The site on phosphinothricin acetyltransferase posed a mixed chemical problem. An exposed strand offered backbone hydrogen bonds, while the neighbouring helix and loops set aromatic, polar and positively charged side chains close together. A 72-residue minibinder had to accommodate all of them.

Target sequence: MQWTYRLARSGDLPQIVEIYNQAVNTLESTCDTEHVTETLREAWFENHLASTRRPLWVAESAVLGFSGLAGYLSFSHFMNERPGYFITSDMALYLHRDAQCKGLGTFLLSNAIKAAPDLGIETLVTTIFSSNTASVQLFKKQGFEQWGYMPRVARLCGKQRDLIMVGRRVVSD

Starting binder: GINGLGIIEKGNIITLNFYYPADDDEDEENRDYDSVTIEVEVEDTSKISDEELKKIIEEEEKIAEAIIKLLQ

Computed backbone of the complex, before any changes:
């Protein structure tokens, strides 16, 4: 197999943090401007490990000779944990820099779309900086549509960013 | 053929999602995928060794390949 995903497990956190901090370094895919630590992410990680409806997936590949985790995808609560929003999941998708542009984003996202109904999720949403054209294109190819546009809501190292909210239904009617 | 696998272990069920290209688009980021899902019942997924899991995957992949061939 080219790509494999599984549930995250204890011991994955250091590599998940490393992948996230690679994204922080780009200033294109997250609003954070400083690296996070394992300690800072520990509660977030443990909540995902315990969750049946908001899992954390990690991706690997033995066939490509890729050492360690190639990426991760998380299902998160939309807005907050109000019960009316439980049918909607926010999502995040981060790829190791050496695993980018190799079909991994499509693999993880297409699997998340197919898996979401069994998690009790009817709608998937995420936010993307409009300047992150690769991510915008990936989500559009997977049937996400622009549901919101928030001009100049972020400033990263002196550069303003617009935020797009994209979403799609993953169940019929 | 099969080029992706999702593995979800929960309770006494191993769920294997075998992914294969549904078209031949050369751009991997634009390629459409489809899947065959196989569920394998075991006594306790927390007790399955990596070696045993690999054997289960190898056996179920052959079944998934046969199903894909019938669907095409």
């Amino acid at each position: 197999m080219q790509w494999t995903y599984r549930l995250a497990r204890s011991g994955d956190l250091p590599q998940i943090v490393e992948i996230y901090n690679q994204a922080v370094n780009t200033l294109e895919s997250t609003c954070d401007t400083e690296h996070v630590t394992e300690t800072l992410r520990e509660a977030w990680f443990e909540n995902h490990l315990a969750s049946t409806r908001r899992p954390l997936w990690v991706a690997e590949s033995a066939v490509l000779g890729f050492s360690g985790l190639a990426g991760y995808l998380s299902f998160s609560h939309f807005m907050n944990e109000r019960p009316g929003y439980f049918i909607t999941s926010d999502m995040a998708l981060y790829l190791h820099r050496d695993a980018q542009c190799k079909g991994l984003g499509t693999f993880l996202l297409s699997n998340a779309i197919k898996a979401a109904p069994d998690l009790g999720i009817e709608t998937l949403v995420t936010t993307i900086f409009s300047s992150n054209t690769a991510s915008v294109q990936l989500f559009k190819k997977q049937g996400f549509e622009q549901w919101g546009y928030m001009p100049r809501v972020a400033r990263l190292c002196g550069k303003q960013r617009d935020l797009i909210m994209v979403g799609r239904r993953v169940v019929s009617d | 053929g099969i080029n992706g696998l999702g593995i979800i272990e929960k309770g006494n069920i191993i769920t294997l999602n075998f992914y294969y290209p549904a078209d031949d688009d050369e751009d991997e980021e634009n390629r459409d995928y489809d899947s065959v899902t196989i569920e394998v019942e075991v006594e306790d997924t927390s007790k399955i060794s990596d070696e045993e899991l690999k054997k289960i995957i190898e056996e179920e992949e052959k079944i998934a390949e046969a199903i894909i061939k019938l669907l095409q």

All structures and outcomes here were computed, and only experiments could confirm them. Each step was compared with the reference, the best design up to that point.

## Step 1

The binder bearing G6A, E28Y and R31M was predicted to underperform the reference. Binder loop residue Glu28 had rested against target Lys102, while Gly6 and Arg31 only grazed target Tyr5 and Thr106. Losing an acid beside a lysine may have hurt, but the variant had no reliable pose and the mutations could not be separated.

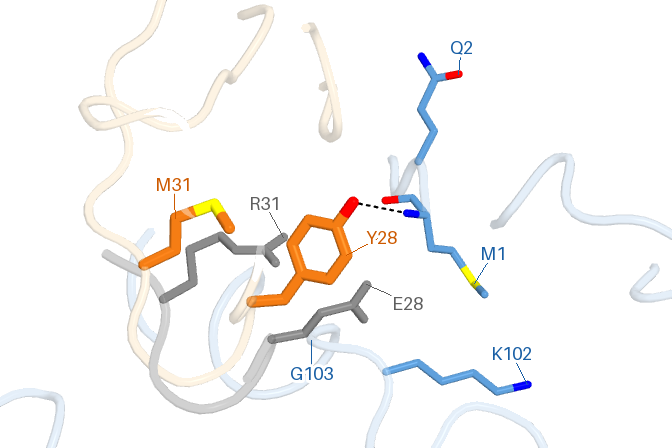
E28Y and R31M near target Met1, Gln2, Lys102 and Gly103, with old side chains gray, new ones orange and target residues blue. The close-ups each come from a single predicted structure, whose polar contacts are dashed; some don't hold up in repeat predictions, and the text doesn't count them.

## Step 2

A single mutation, G4I, brought a decline in predicted binding. Gly4, in the binder's first strand, had lain just within reach of target Met1, Trp3 and Phe107. No dependable pose emerged with isoleucine, suggesting that the paired strands left little room for a branched side chain.

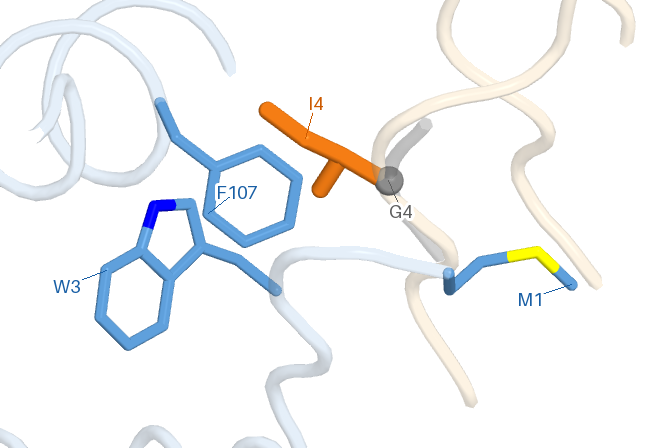
G4I laid onto the earlier design's pose, with target Met1, Trp3 and Phe107.

## Step 3

For Y19N, predicted affinity was far higher than for the reference. In the binder's second strand, Asn19 preserved the tyrosine's contact with target Phe107 and its hydrogen bond to Asn111, giving up only the packing against Asn111. The smaller amide probably fitted the helix more comfortably. Y19N was carried forward.

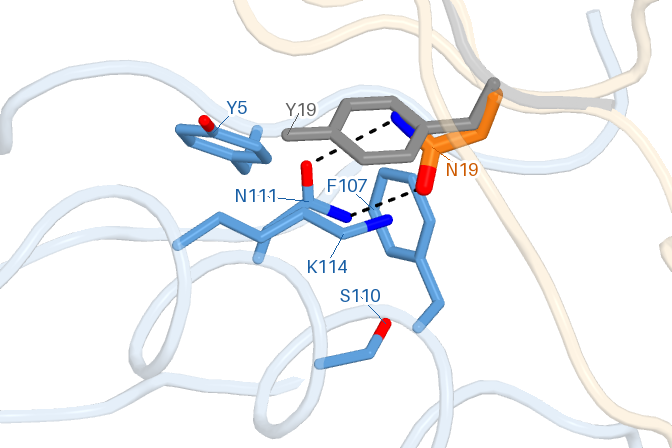
Y19N with target Tyr5, Phe107, Ser110, Asn111 and Lys114.

## Step 4

Swapping in I8V, N19Y and E28D left a far weaker predicted binder, with no credible pose. Two mutations shortened contacting side chains: Ile8 had packed against target Tyr5 and Leu7, and Glu28 had reached target Gln2 and Lys102. The third undid step 3 and was a likely contributor.

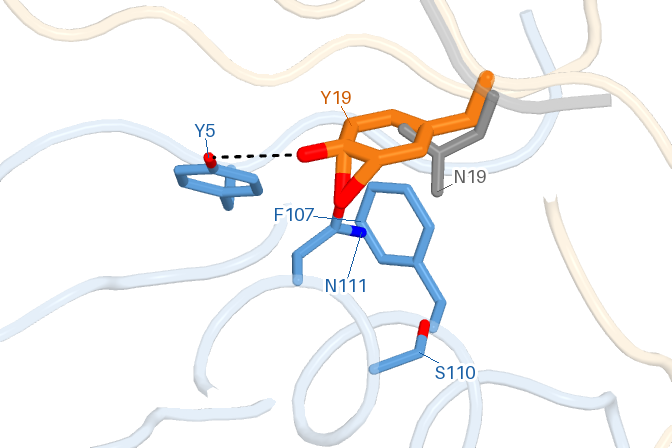
N19Y with target Tyr5, Phe107, Ser110 and Asn111.

## Step 5

For predicted binding, N17L, E29H and N30Q together were harmful. Leucine could not make the hydrogen bond from binder Asn17 to target Tyr5. His29 lost the glutamate's contact with target Cys101 and, like Gln30, only brushed Lys141. Binder Asp34 also lost a salt bridge to target Lys114. Any of these losses might have mattered.

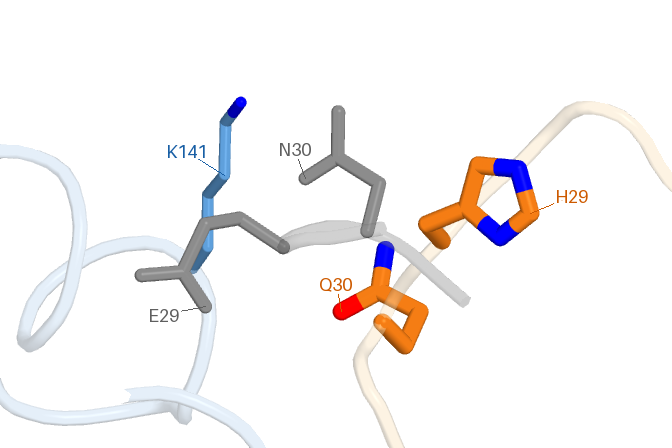
E29H and N30Q near target Lys141, with the old binder laid onto the new pose.

## Step 6

The binder bearing N3I, D25E and S35Y outperformed the reference in the predictions. In the third strand, Tyr35 replaced serine's hydrogen bond to target Lys114 with packing against Asn111 and Lys114, and nearby binder Tyr33 gained contact with target Phe107. Ile3 kept the backbone bond to target Gln2 but lost the one to Trp3, while position 25 made no lasting contact either way. Broader coverage of the helix was a plausible explanation, though no mutation was isolated. All three were kept.

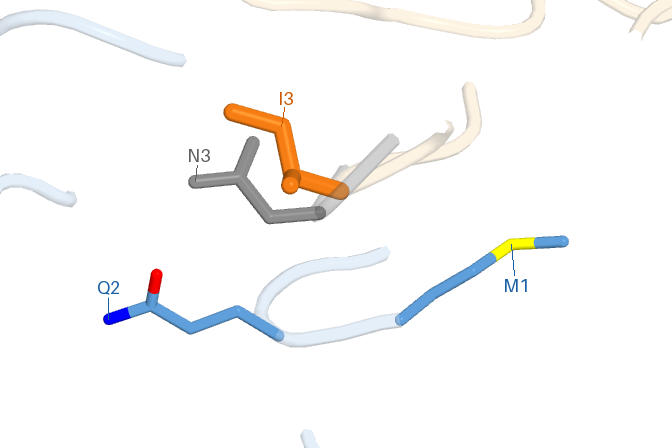
N3I with target Met1 and Gln2.

## Step 7

The mutations N30D, D32E and E61F produced essentially no change in predicted binding. Binder Asp30 turned a hydrogen bond with target Lys141 into a salt bridge, and Asp34 paired with target Lys114. Helix position 61 touched target Met1 before and after, and position 32 stayed unengaged. Exposed ion pairs compete with water, which may explain why they brought no net gain. The reference stood.

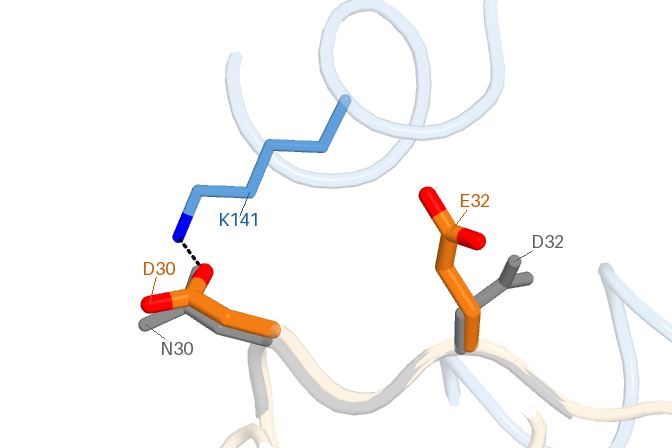
N30D and D32E near target Lys141.

## Step 8

With L5I, K10Y and E28M, predicted affinity was lower. Binder Ile5 maintained the backbone bonds to target Trp3 and Tyr5 but lost leucine's packing against Met1, as did binder Ile2 and Glu61. Met28 touched target Met1 and Lys102 but gave up the hydrogen bond to Gln2. Tyr10 met target Thr52 as lysine had. Poorer enclosure of Met1 was one possible cause.

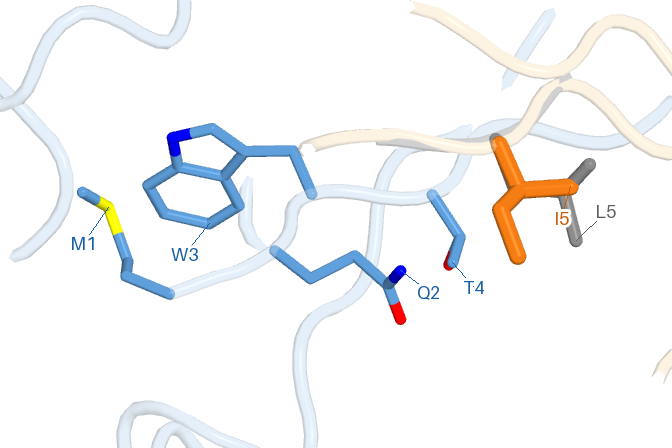
L5I with target Met1, Gln2, Trp3 and Thr4.

## Step 9

Swapping in E29Q, R31E and Y33F gave an about equally good predicted binder. Gln29 lost the glutamate's contacts with target Cys101, Lys102, Gly103 and Thr106, and Glu31 lost arginine's faint ones. Phe33 left target Thr106 but stayed against Phe107 and Ser110. The loop contacts and the tyrosine hydroxyl therefore seemed dispensable in this combination. The reference was unchanged.

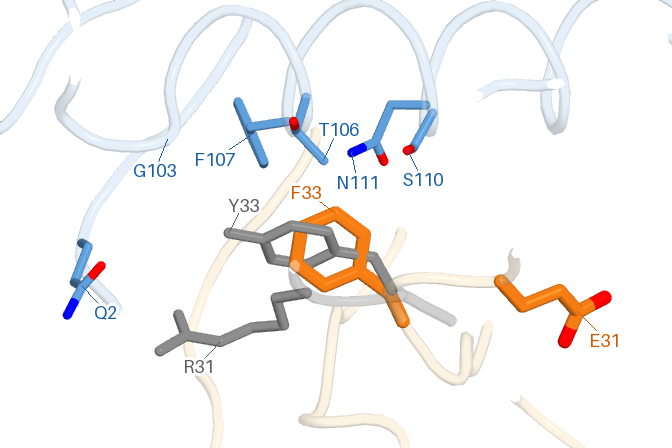
Y33F and R31E with target Gln2, Gly103, Thr106, Phe107, Ser110 and Asn111.

## Step 10

For predicted binding, D32E, D34N and E61F were beneficial. Neither Glu32 nor Asn34 held a target contact, although Asp34 had skimmed Lys114, and Phe61 lay against target Met1 as glutamate had. Binder Tyr35 left target Asn111 and gained hydrogen bonds to Ser110, while binder Asn17 switched from target Tyr5 to Asn111. Since D32E and E61F had also appeared in step 7, the difference pointed to D34N or to retaining Asn30, perhaps acting indirectly. This variant became the reference.

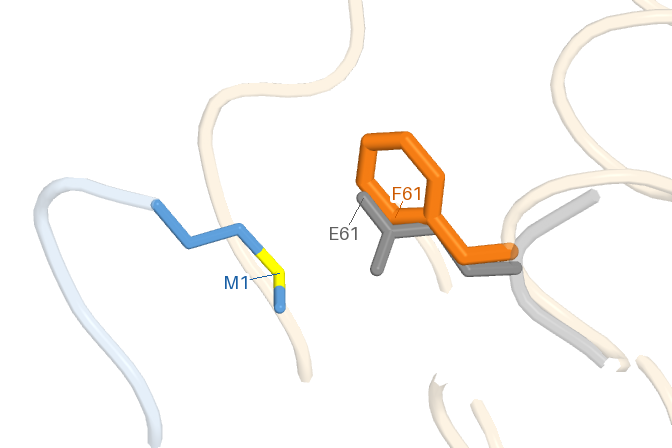
E61F with target Met1.

## Step 11

The binder bearing Y35M was predicted to perform like the reference. Methionine gave up the hydrogen bonds to target Ser110 but packed along Ser110, Asn111 and Lys114. Covering this stretch of helix apparently served as well as bonding to it. Tyr35 stayed.

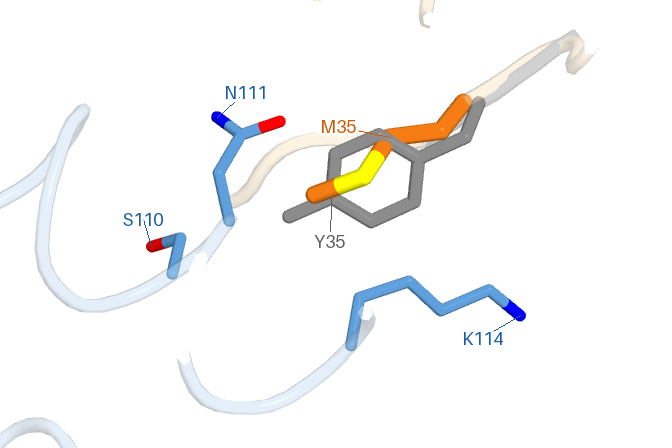
Y35M with target Ser110, Asn111 and Lys114.

## Step 12

The mutation I3Y led to a decline in predicted binding. Tyr3 kept the backbone bond to target Gln2, added packing against Gln2, Trp3 and Phe107, and hydrogen-bonded to Trp3. However, binder Tyr33 lost its contact with Phe107. The new ring may have displaced a more useful interaction.

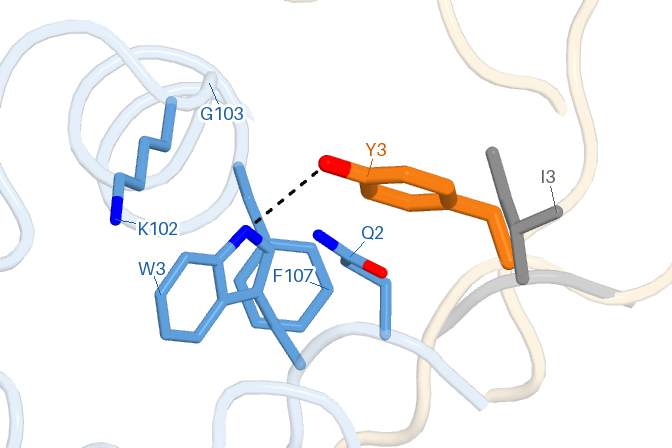
I3Y with target Gln2, Trp3, Lys102, Gly103 and Phe107.

## Step 13

For G6D, I7T and E29I, predicted affinity was far lower, and the pose was uncertain. Binder Gly6 and Ile7 had run alongside target Tyr5, with Ile7 bonded to its backbone, so added charge and polarity may have disturbed the pairing. Isoleucine also lacked the carboxylate with which Glu29 had met the target's Lys102 and Gly103 backbone, though step 9 had tolerated losing those bonds.

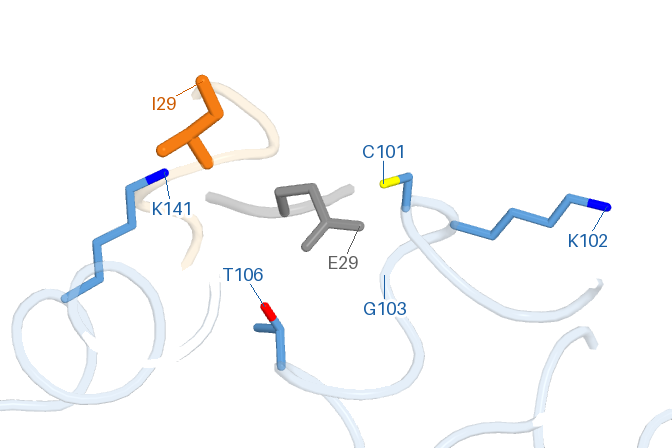
E29I laid onto the earlier design's pose, with target Cys101, Lys102, Gly103, Thr106 and Lys141.

## Step 14

Swapping in Y33E left a far weaker predicted binder. The tyrosine had packed against target Thr106 and Phe107, whereas glutamate scarcely reached Phe107 and Ser110. Binder Asn17 also moved from target Asn111 back to Tyr5. Together with the tolerated phenylalanine in step 9, this suggested that the patch needed a ring's nonpolar surface and suited a charge poorly.

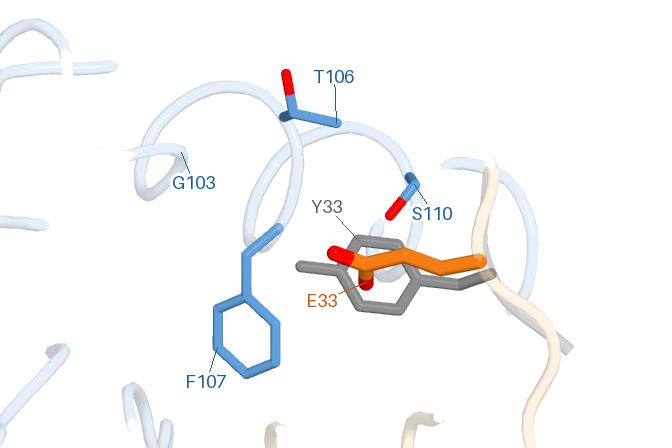
Y33E with target Gly103, Thr106, Phe107 and Ser110.

## Step 15

For predicted binding, I8Q was largely inconsequential. Binder Gln8 stayed against target Tyr5 and traded Leu7 for packing and a hydrogen bond with Trp57. Binder Asp50 also gained a salt bridge to target Arg9. The new polar contacts may simply have offset the lost nonpolar one. Ile8 was retained.

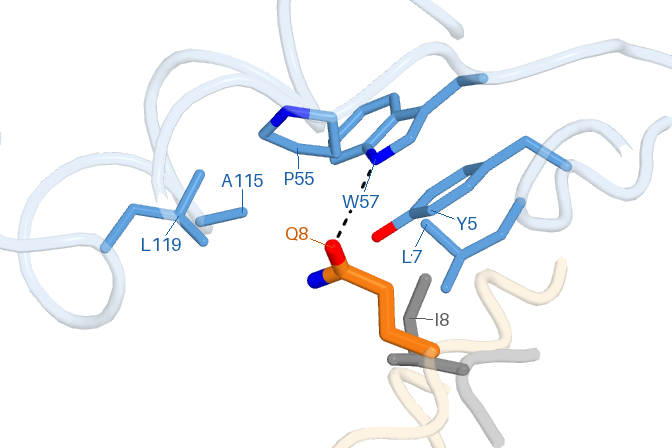
I8Q with target Tyr5, Leu7, Pro55, Trp57, Ala115 and Leu119.

## Step 16

The binder bearing I8V, N17Q and N19H fell far below the reference in the predictions and had no trustworthy pose. Binder Asn17 and Asn19 had both hydrogen-bonded to target Asn111, and larger replacements may have spoiled that fit. Valine also shortened the side chain facing target Tyr5 and Leu7, so the cause remained unresolved.

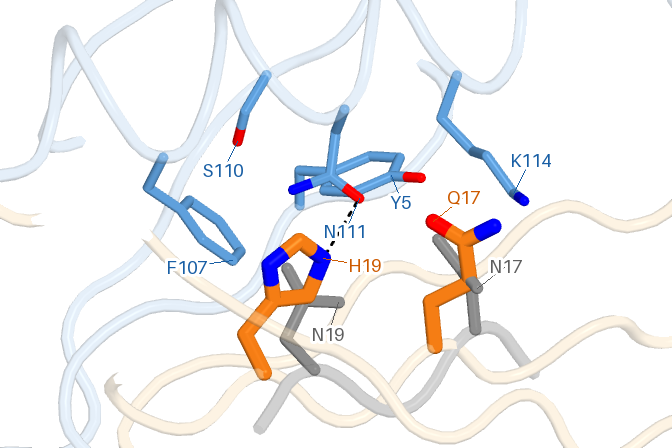
N19H and N17Q with target Tyr5, Phe107, Ser110, Asn111 and Lys114.

## What the target favored

The best design came from step 10 and carried N3I, Y19N, D25E, D32E, D34N, S35Y and E61F. It was predicted to bind far better than the start, with a confidently modelled interface.

Final binder: GIIGLGIIEKGNIITLNFNYPADDEEDEENREYNYVTIEVEVEDTSKISDEELKKIIEEEFKIAEAIIKLLQ

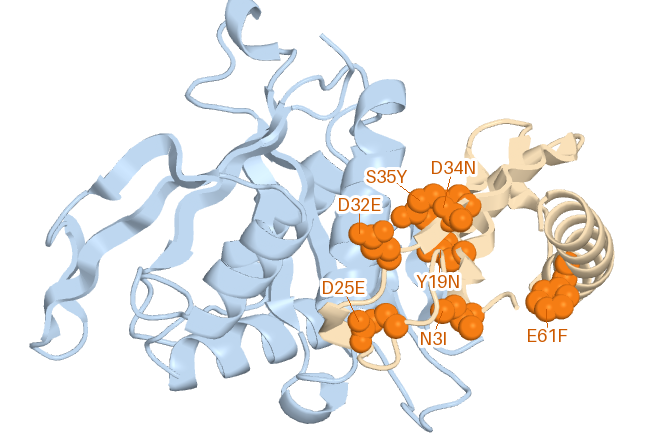
The whole final complex, with the target pale blue, the binder pale orange and side chains that differ from the start as orange spheres.

The predictions favored backbone pairing of binder positions 3, 5 and 7 with target Gln2, Trp3 and Tyr5, with glycine kept at 4. Nonpolar Ile2, Leu5 and Phe61 surrounded target Met1, and position 8 accepted isoleucine or glutamine.

Against the target helix, the clearest preferences were a compact asparagine at binder position 19 and an aromatic ring at 33, both touching target Phe107. Binder Asn17 added a second bond to target Asn111, and tyrosine or methionine at 35 covered target Ser110 and Lys114.

The predictions argued against added bulk at binder positions 3, 4 and 19, and against an acid at 33. Replacing Gly6 or Glu28, or using valine at 8, always accompanied a decline, though only alongside other mutations. Extra salt bridges brought no evident predicted benefit.